# Reshaping a nanobody against a Sphingomonas DUF2384 protein

The target was a DUF2384 domain-containing protein from an unclassified Sphingomonas, possibly just one domain of it: MSNQALLRDFAPAALRAFWRIANRWKINEQQQMLVLGINDWAILQTWRSGDVEYLPNETTIRLSHVFGIFKAINTLLRKPGAADDWLWKSNEAPFLSGQSAMQKMLSGRLGDLEEVRRYLDSELGS

The starting binder was a 112-residue nanobody: EVQLVESGGGLVQAGGSLRLSCVASGITIDDIPMAWYRQPPGNERDWVATILFGDTDYADSVKGRFTVSRDNAKNTLYLQMNSLEPEDTATYYCWDIENKIWGQGTLVTVSS

The modelled site was mostly helical. The binder's CDR3 lay against target F10, A13, A14, S64 and F67, its CDR2 met target R20, I21, F70 and N74, and its CDR1 reached target F67 and K71. Framework residues covered the target's N-terminal stretch, including D9 and R16. Numbering runs sequentially along each chain, without an antibody scheme.

Every structure and effect on binding described here was computed, not measured in an experiment. Each candidate was built from, and compared with, the best design so far, called the template. All changes were in the binder.

## L52->I + D55->V

In CDR2, L52 packed against target I21 and F70, while D55 formed a salt bridge with target R20. Against the template, this candidate lost on predicted affinity.

It could not be placed on the target with confidence. Valine cannot form a salt bridge, and isoleucine branches closer to the backbone than leucine, so either change might have hurt.

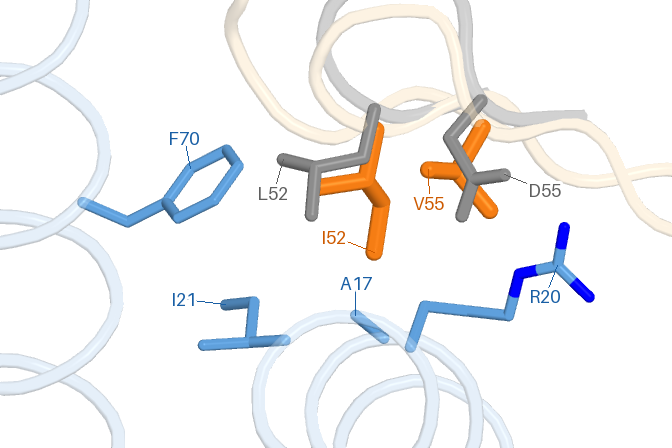
L52->I + D55->V laid onto the template's pose near target A17, R20, I21 and F70, with old side chains gray, new ones orange and target residues blue. Only one of the repeated predictions is pictured each time, with dashes for its possible hydrogen bonds; a bond that most other predictions lack is treated as absent in the text.

## I32->A + I101->M

I32 in CDR1 only grazed target K71, and I101 in CDR3 only grazed target N3. Predicted binding went up, and this pair became part of the template.

Neither new residue kept a steady target contact. Instead, framework Y37 gained packing on target A13, and framework R45 on target M1 and D9. The binder may have settled differently, but neither change can be credited alone.

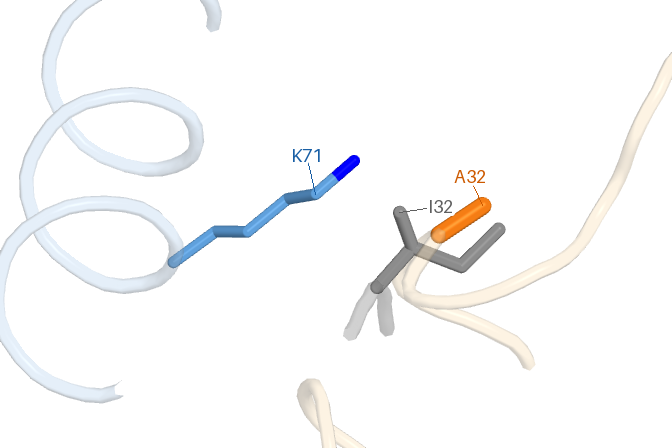
I32->A shown with target K71.

## D57->T + E98->Y

D57 in CDR2 rested against target R20, and E98 in CDR3 hydrogen-bonded to target S64. The changes were predicted to make the binder far less potent than the template.

No reliable pose emerged. Both changes removed a negative charge from a binder facing several arginines and a lysine, a plausible cost that could not be divided between them.

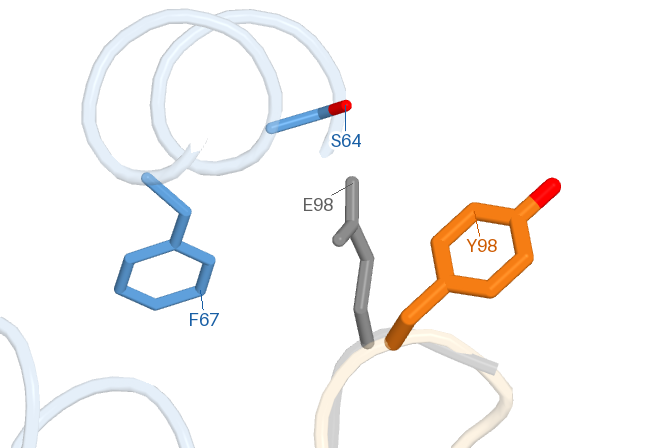
E98->Y laid onto the template's pose, with target S64 and F67.

## K100->L

K100 in CDR3 packed against target F10. What followed from the change was an impairment of modelled binding.

Leucine merely brushed target L6. Lysine's long hydrocarbon stem can pack against an aromatic ring, and the shorter, branched leucine apparently could not take over that job.

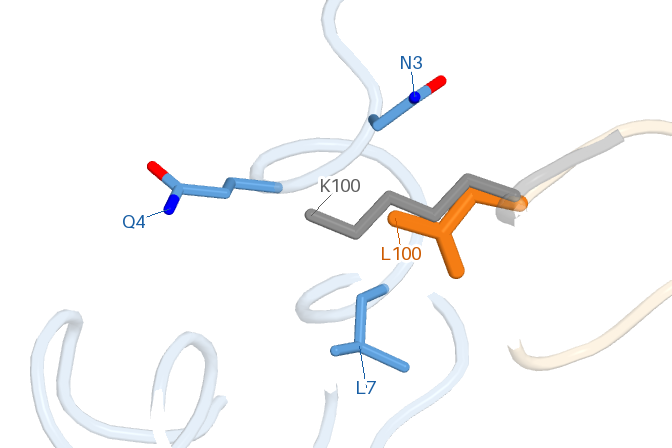
K100->L with the old binder laid onto the new pose, near target N3, Q4 and L7.

## L52->T + I97->L

L52 in CDR2 touched target A17, R20, I21 and F70, and I97 in CDR3 touched target A13 and A14. Under these changes, computed affinity moved upward, and both were carried forward.

T52 kept the same neighbors, while L97 packed on target A13 and F67. Binder T28 gained a backbone hydrogen bond to target K71, A32 packed on that lysine, and Y37 packed on target D9, although D55 lost its salt bridge to target R20. Reaching the F67 ring may have helped, but this pair alone could not establish that.

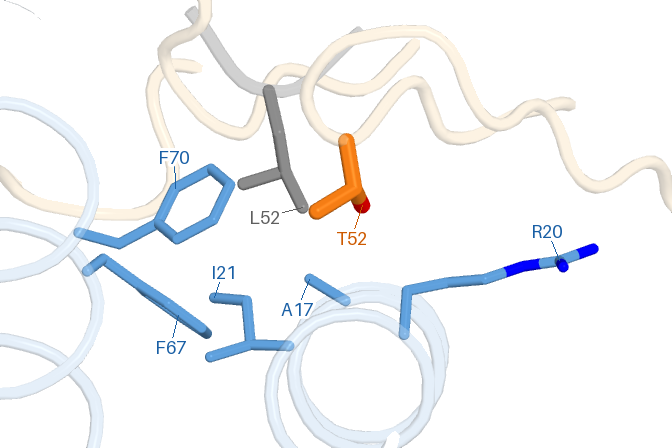
L52->T among target A17, R20, I21, F67 and F70.

## D57->H

In the updated template, D57 formed a salt bridge with target R20. The predicted affinity with histidine trailed the template's by a wide margin.

The complex had no dependable pose. Histidine is larger and mostly neutral, so it probably could not replace a carboxylate's attraction to arginine.

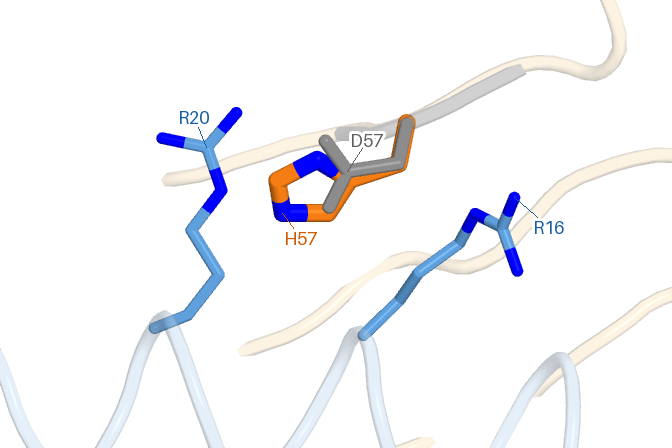
D57->H laid onto the template's pose, with target R16 and R20.

## F53->Y

F53 in CDR2 packed against target R24 and F70. The tyrosine candidate lost heavily on predicted affinity.

Tyrosine adds only a hydroxyl, yet the binder's position became uncertain. That group may have lacked room or a hydrogen-bonding partner, though no contacts were available to confirm it.

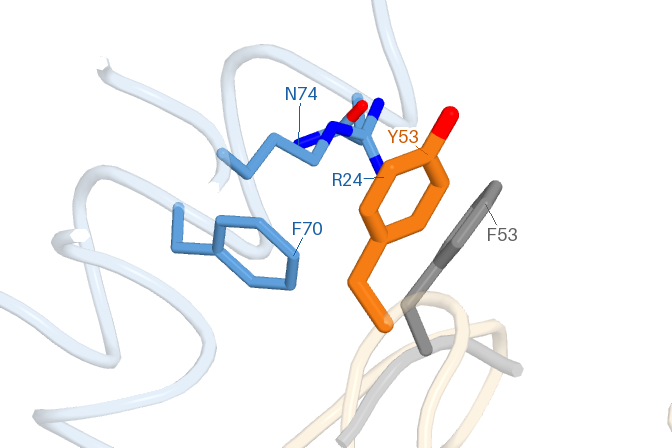
F53->Y laid onto the template's pose, near target R24, F70 and N74.

## D57->T

This candidate changed only D57, the CDR2 salt-bridge partner of target R20. The direction of modelled binding was sharply downward.

There was no trustworthy pose. Threonine is small and polar but uncharged, which pointed to lost charge more than added bulk. It also meant that this change could have been enough to sink the earlier D57->T + E98->Y candidate.

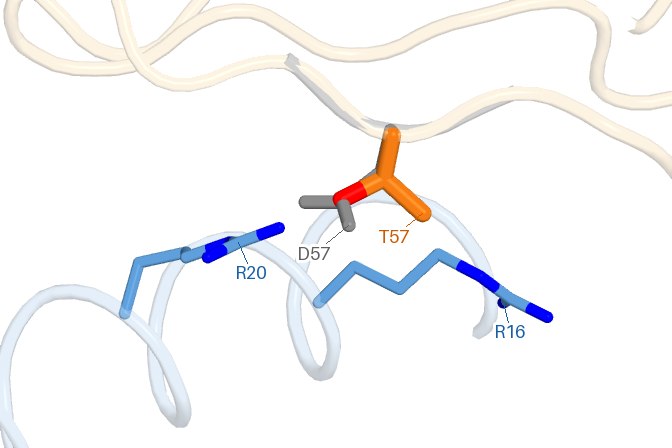
D57->T laid onto the template's pose, with target R16 and R20.

## L97->W

L97 in CDR3 sat against target A13 and F67. Tryptophan was expected to leave the binder much less potent.

The model found no convincing arrangement. An indole is hydrophobic too, but it was probably too large for the space between these target helices.

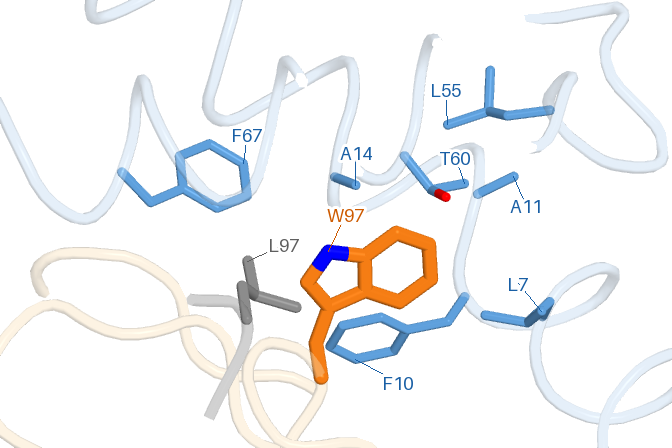
L97->W among target L7, F10, A11, A14, L55, T60 and F67.

## L97->I

This change restored the starting residue where L97 touched target A13 and F67, keeping binder T52. The result was a large impairment of predicted binding.

Isoleucine packed on target A13 and A14 and no longer on F67. Binder Y37 lost its hydrogen bond to the target A13 backbone, and W47 lost packing on target P12 and A13. A salt bridge from binder D55 to target R24 and packing of Y93 on target M1 did not compensate.

Since the two side chains are isomers, shape was the likely issue. This reversal suggested that leucine was important to the earlier gain from L52->T + I97->L.

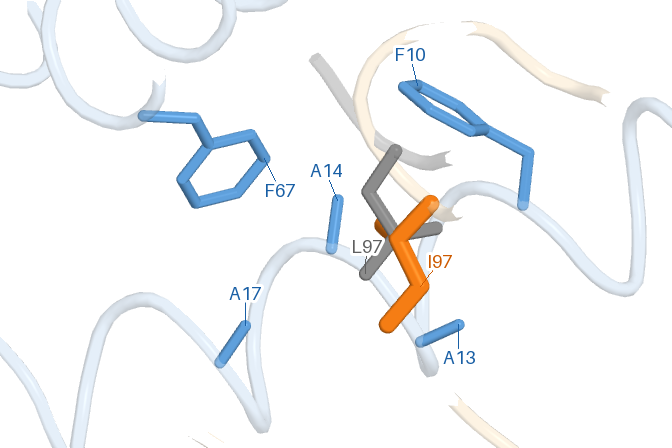
L97->I with target F10, A13, A14, A17 and F67.

## A32->N

A32 in CDR1 packed against target K71. With asparagine there, computed affinity moved steeply downward.

N32 still touched that lysine, and binder P33 gained target A17. However, binder Y37 lost its hydrogen bond to target A13, T50 left target A17, and E98 lost packing on target R117. The local contact did not explain the drop; a larger, polar side chain may have shifted the binder's seating.

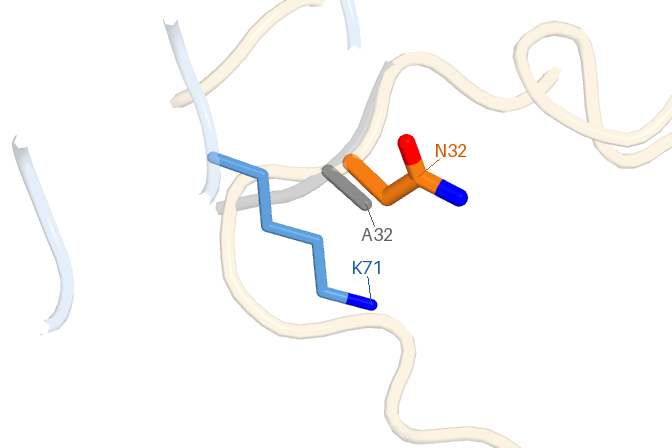
A32->N beside target K71.

## T50->I + E98->V

T50 in CDR2 packed on target A17. E98 in CDR3 made a backbone hydrogen bond to target S64, packed on target F67, G68 and R117, and formed salt bridges with target K71 and R117. The candidate's predicted affinity fell far short of the template's.

I50 touched target A13, and V98 packed on target F67, G68 and K71 without the polar links. Binder Y37 lost its hydrogen bonds to the target backbone, and R45 lost its salt bridge to target D9. New salt bridges from binder D30 to target R78 and D57 to target R16, plus Y37 packing on target F10, were not enough. Losing the glutamate was a plausible cause, but I50 could have contributed.

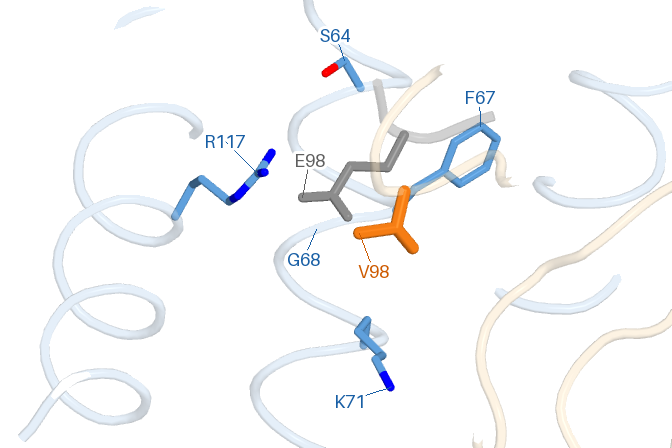
E98->V with target S64, F67, G68, K71 and R117.

## T52->A + D55->K

In CDR2, T52 touched target A17, R20, I21 and F70, while D55 lay against target R20. Against the template, this pair lost badly on modelled affinity.

Its pose was unresolved. Alanine offers less packing surface, and lysine would put a positive charge beside an arginine. Either could have been responsible.

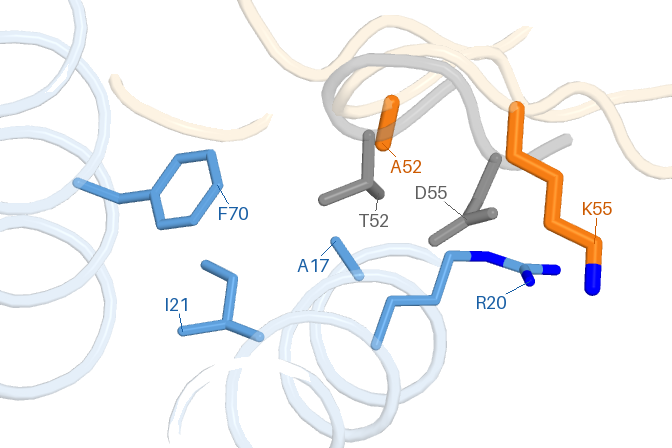
T52->A + D55->K near target A17, R20, I21 and F70.

## T56->D + D57->H

Both CDR2 residues held target R20, T56 through a backbone hydrogen bond and D57 through a salt bridge. Predicted binding went down substantially.

The binder could not be positioned reliably. D57->H had already done the same alone, and an aspartate one position earlier did not rescue it, suggesting that the placement of the charge mattered.

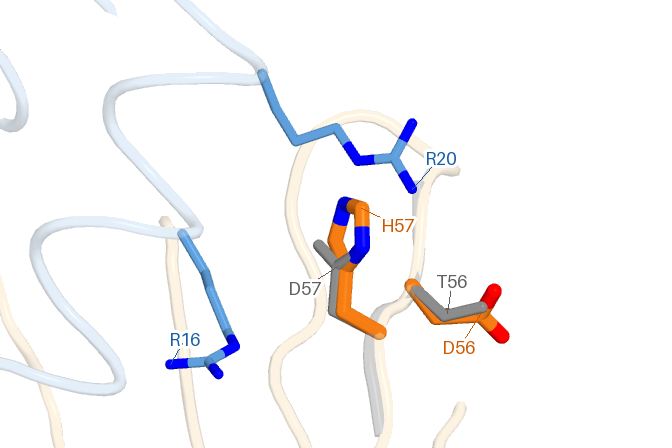
T56->D + D57->H laid onto the template's pose, with target R16 and R20.

## P33->F

P33 in CDR1 packed against target F67 and F70. Phenylalanine was predicted to make the binder far less potent.

No credible pose was obtained. Proline is compact and constrains the backbone, so the change may have both crowded the target's rings and loosened the loop.

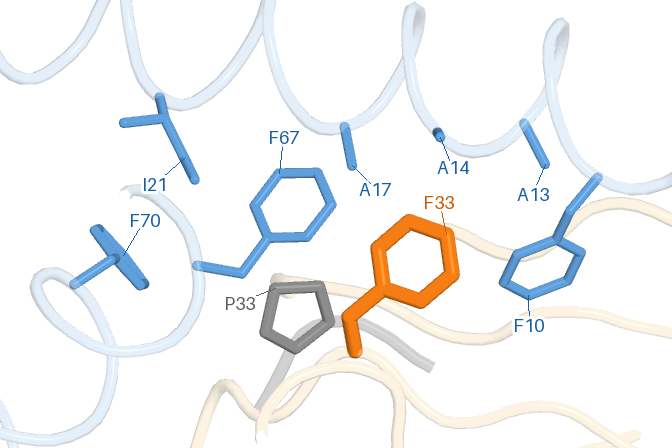
P33->F among target F10, A13, A14, A17, I21, F67 and F70.

## D57->F

Here an aromatic ring replaced the D57 carboxylate that paired with target R20. A severe impairment of computed binding followed.

The pose was again uncertain. Although aromatic rings can stack against arginine, phenylalanine fared like histidine and threonine. The loss of negative charge was common to all three.

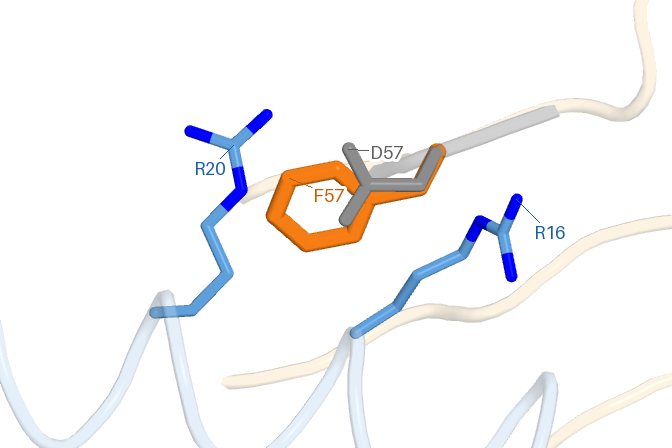
D57->F laid onto the template's pose, with target R16 and R20.

## D31->N

D31 in CDR1 formed a salt bridge with target R78. Under this change, predicted affinity moved strongly upward, and the candidate became the template.

N31 packed on target K71 and N74 and hydrogen-bonded to target T75 and the backbone of N74. Meanwhile, binder D30 took over the salt bridge to target R78. Unlike a charged aspartate, asparagine can donate hydrogen bonds, which probably let it engage the helix while its neighbor preserved the charge pairing.

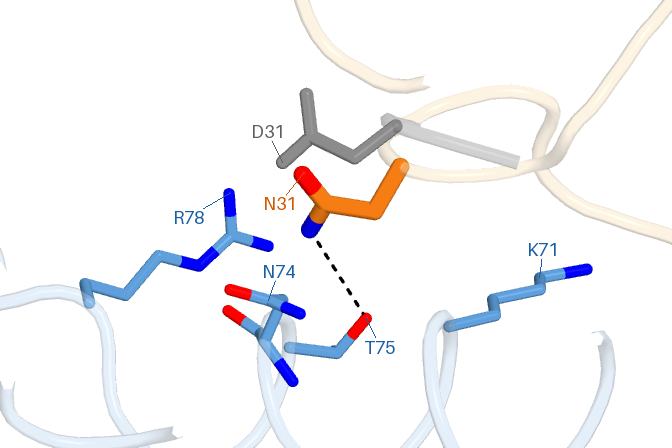
D31->N with target K71, N74, T75 and R78.

## The resulting design

The best design carried D31->N + I32->A + L52->T + I97->L + I101->M. Its interface was modelled with confidence, and its predicted binding was far better than the starting binder's.

Its sequence was: EVQLVESGGGLVQAGGSLRLSCVASGITIDNAPMAWYRQPPGNERDWVATITFGDTDYADSVKGRFTVSRDNAKNTLYLQMNSLEPEDTATYYCWDLENKMWGQGTLVTVSS

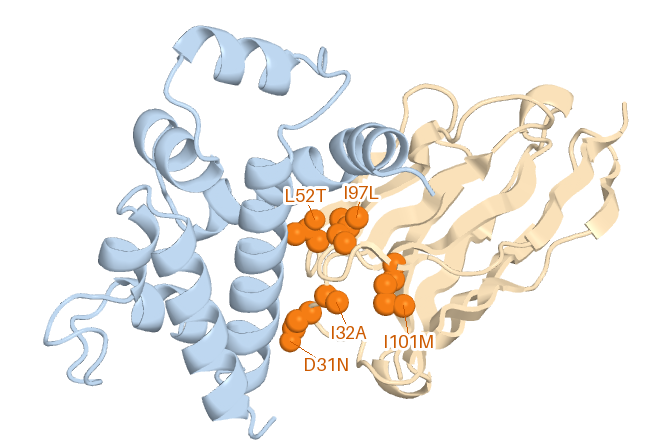
The whole final complex, with the target pale blue, the binder pale orange and side chains that differ from the start as orange spheres.

## What this target wants from a binder

The predictions favored closely fitted packing around target F10, A13, A17, F67 and F70. Binder position 97 did best as leucine, ahead of isoleucine and tryptophan. P33 and F53 were better left alone, and the long K100 beat leucine beside target F10. T52 sat against target A17, R20 and I21, though its own benefit was never isolated.

The target's basic residues called for well-placed acids. The clearest case was binder D57 opposite target R20, where every replacement was predicted to be far worse. Binder E98 opposite target R117 and D30 opposite target R78 fitted the same pattern, on less direct evidence. Position 31 instead favored a neutral amide that could hydrogen-bond to target N74 and T75, with a small alanine next door against target K71.

Framework Y37, R45 and W47, along with W95 in CDR3, held the target helix around D9 to R16. They were never changed, but several weaker candidates lost some of those framework contacts. The predictions argued against disturbing that seating, adding bulk at binder positions 33, 53 or 97, putting asparagine at 32, or removing the negative charge at 57.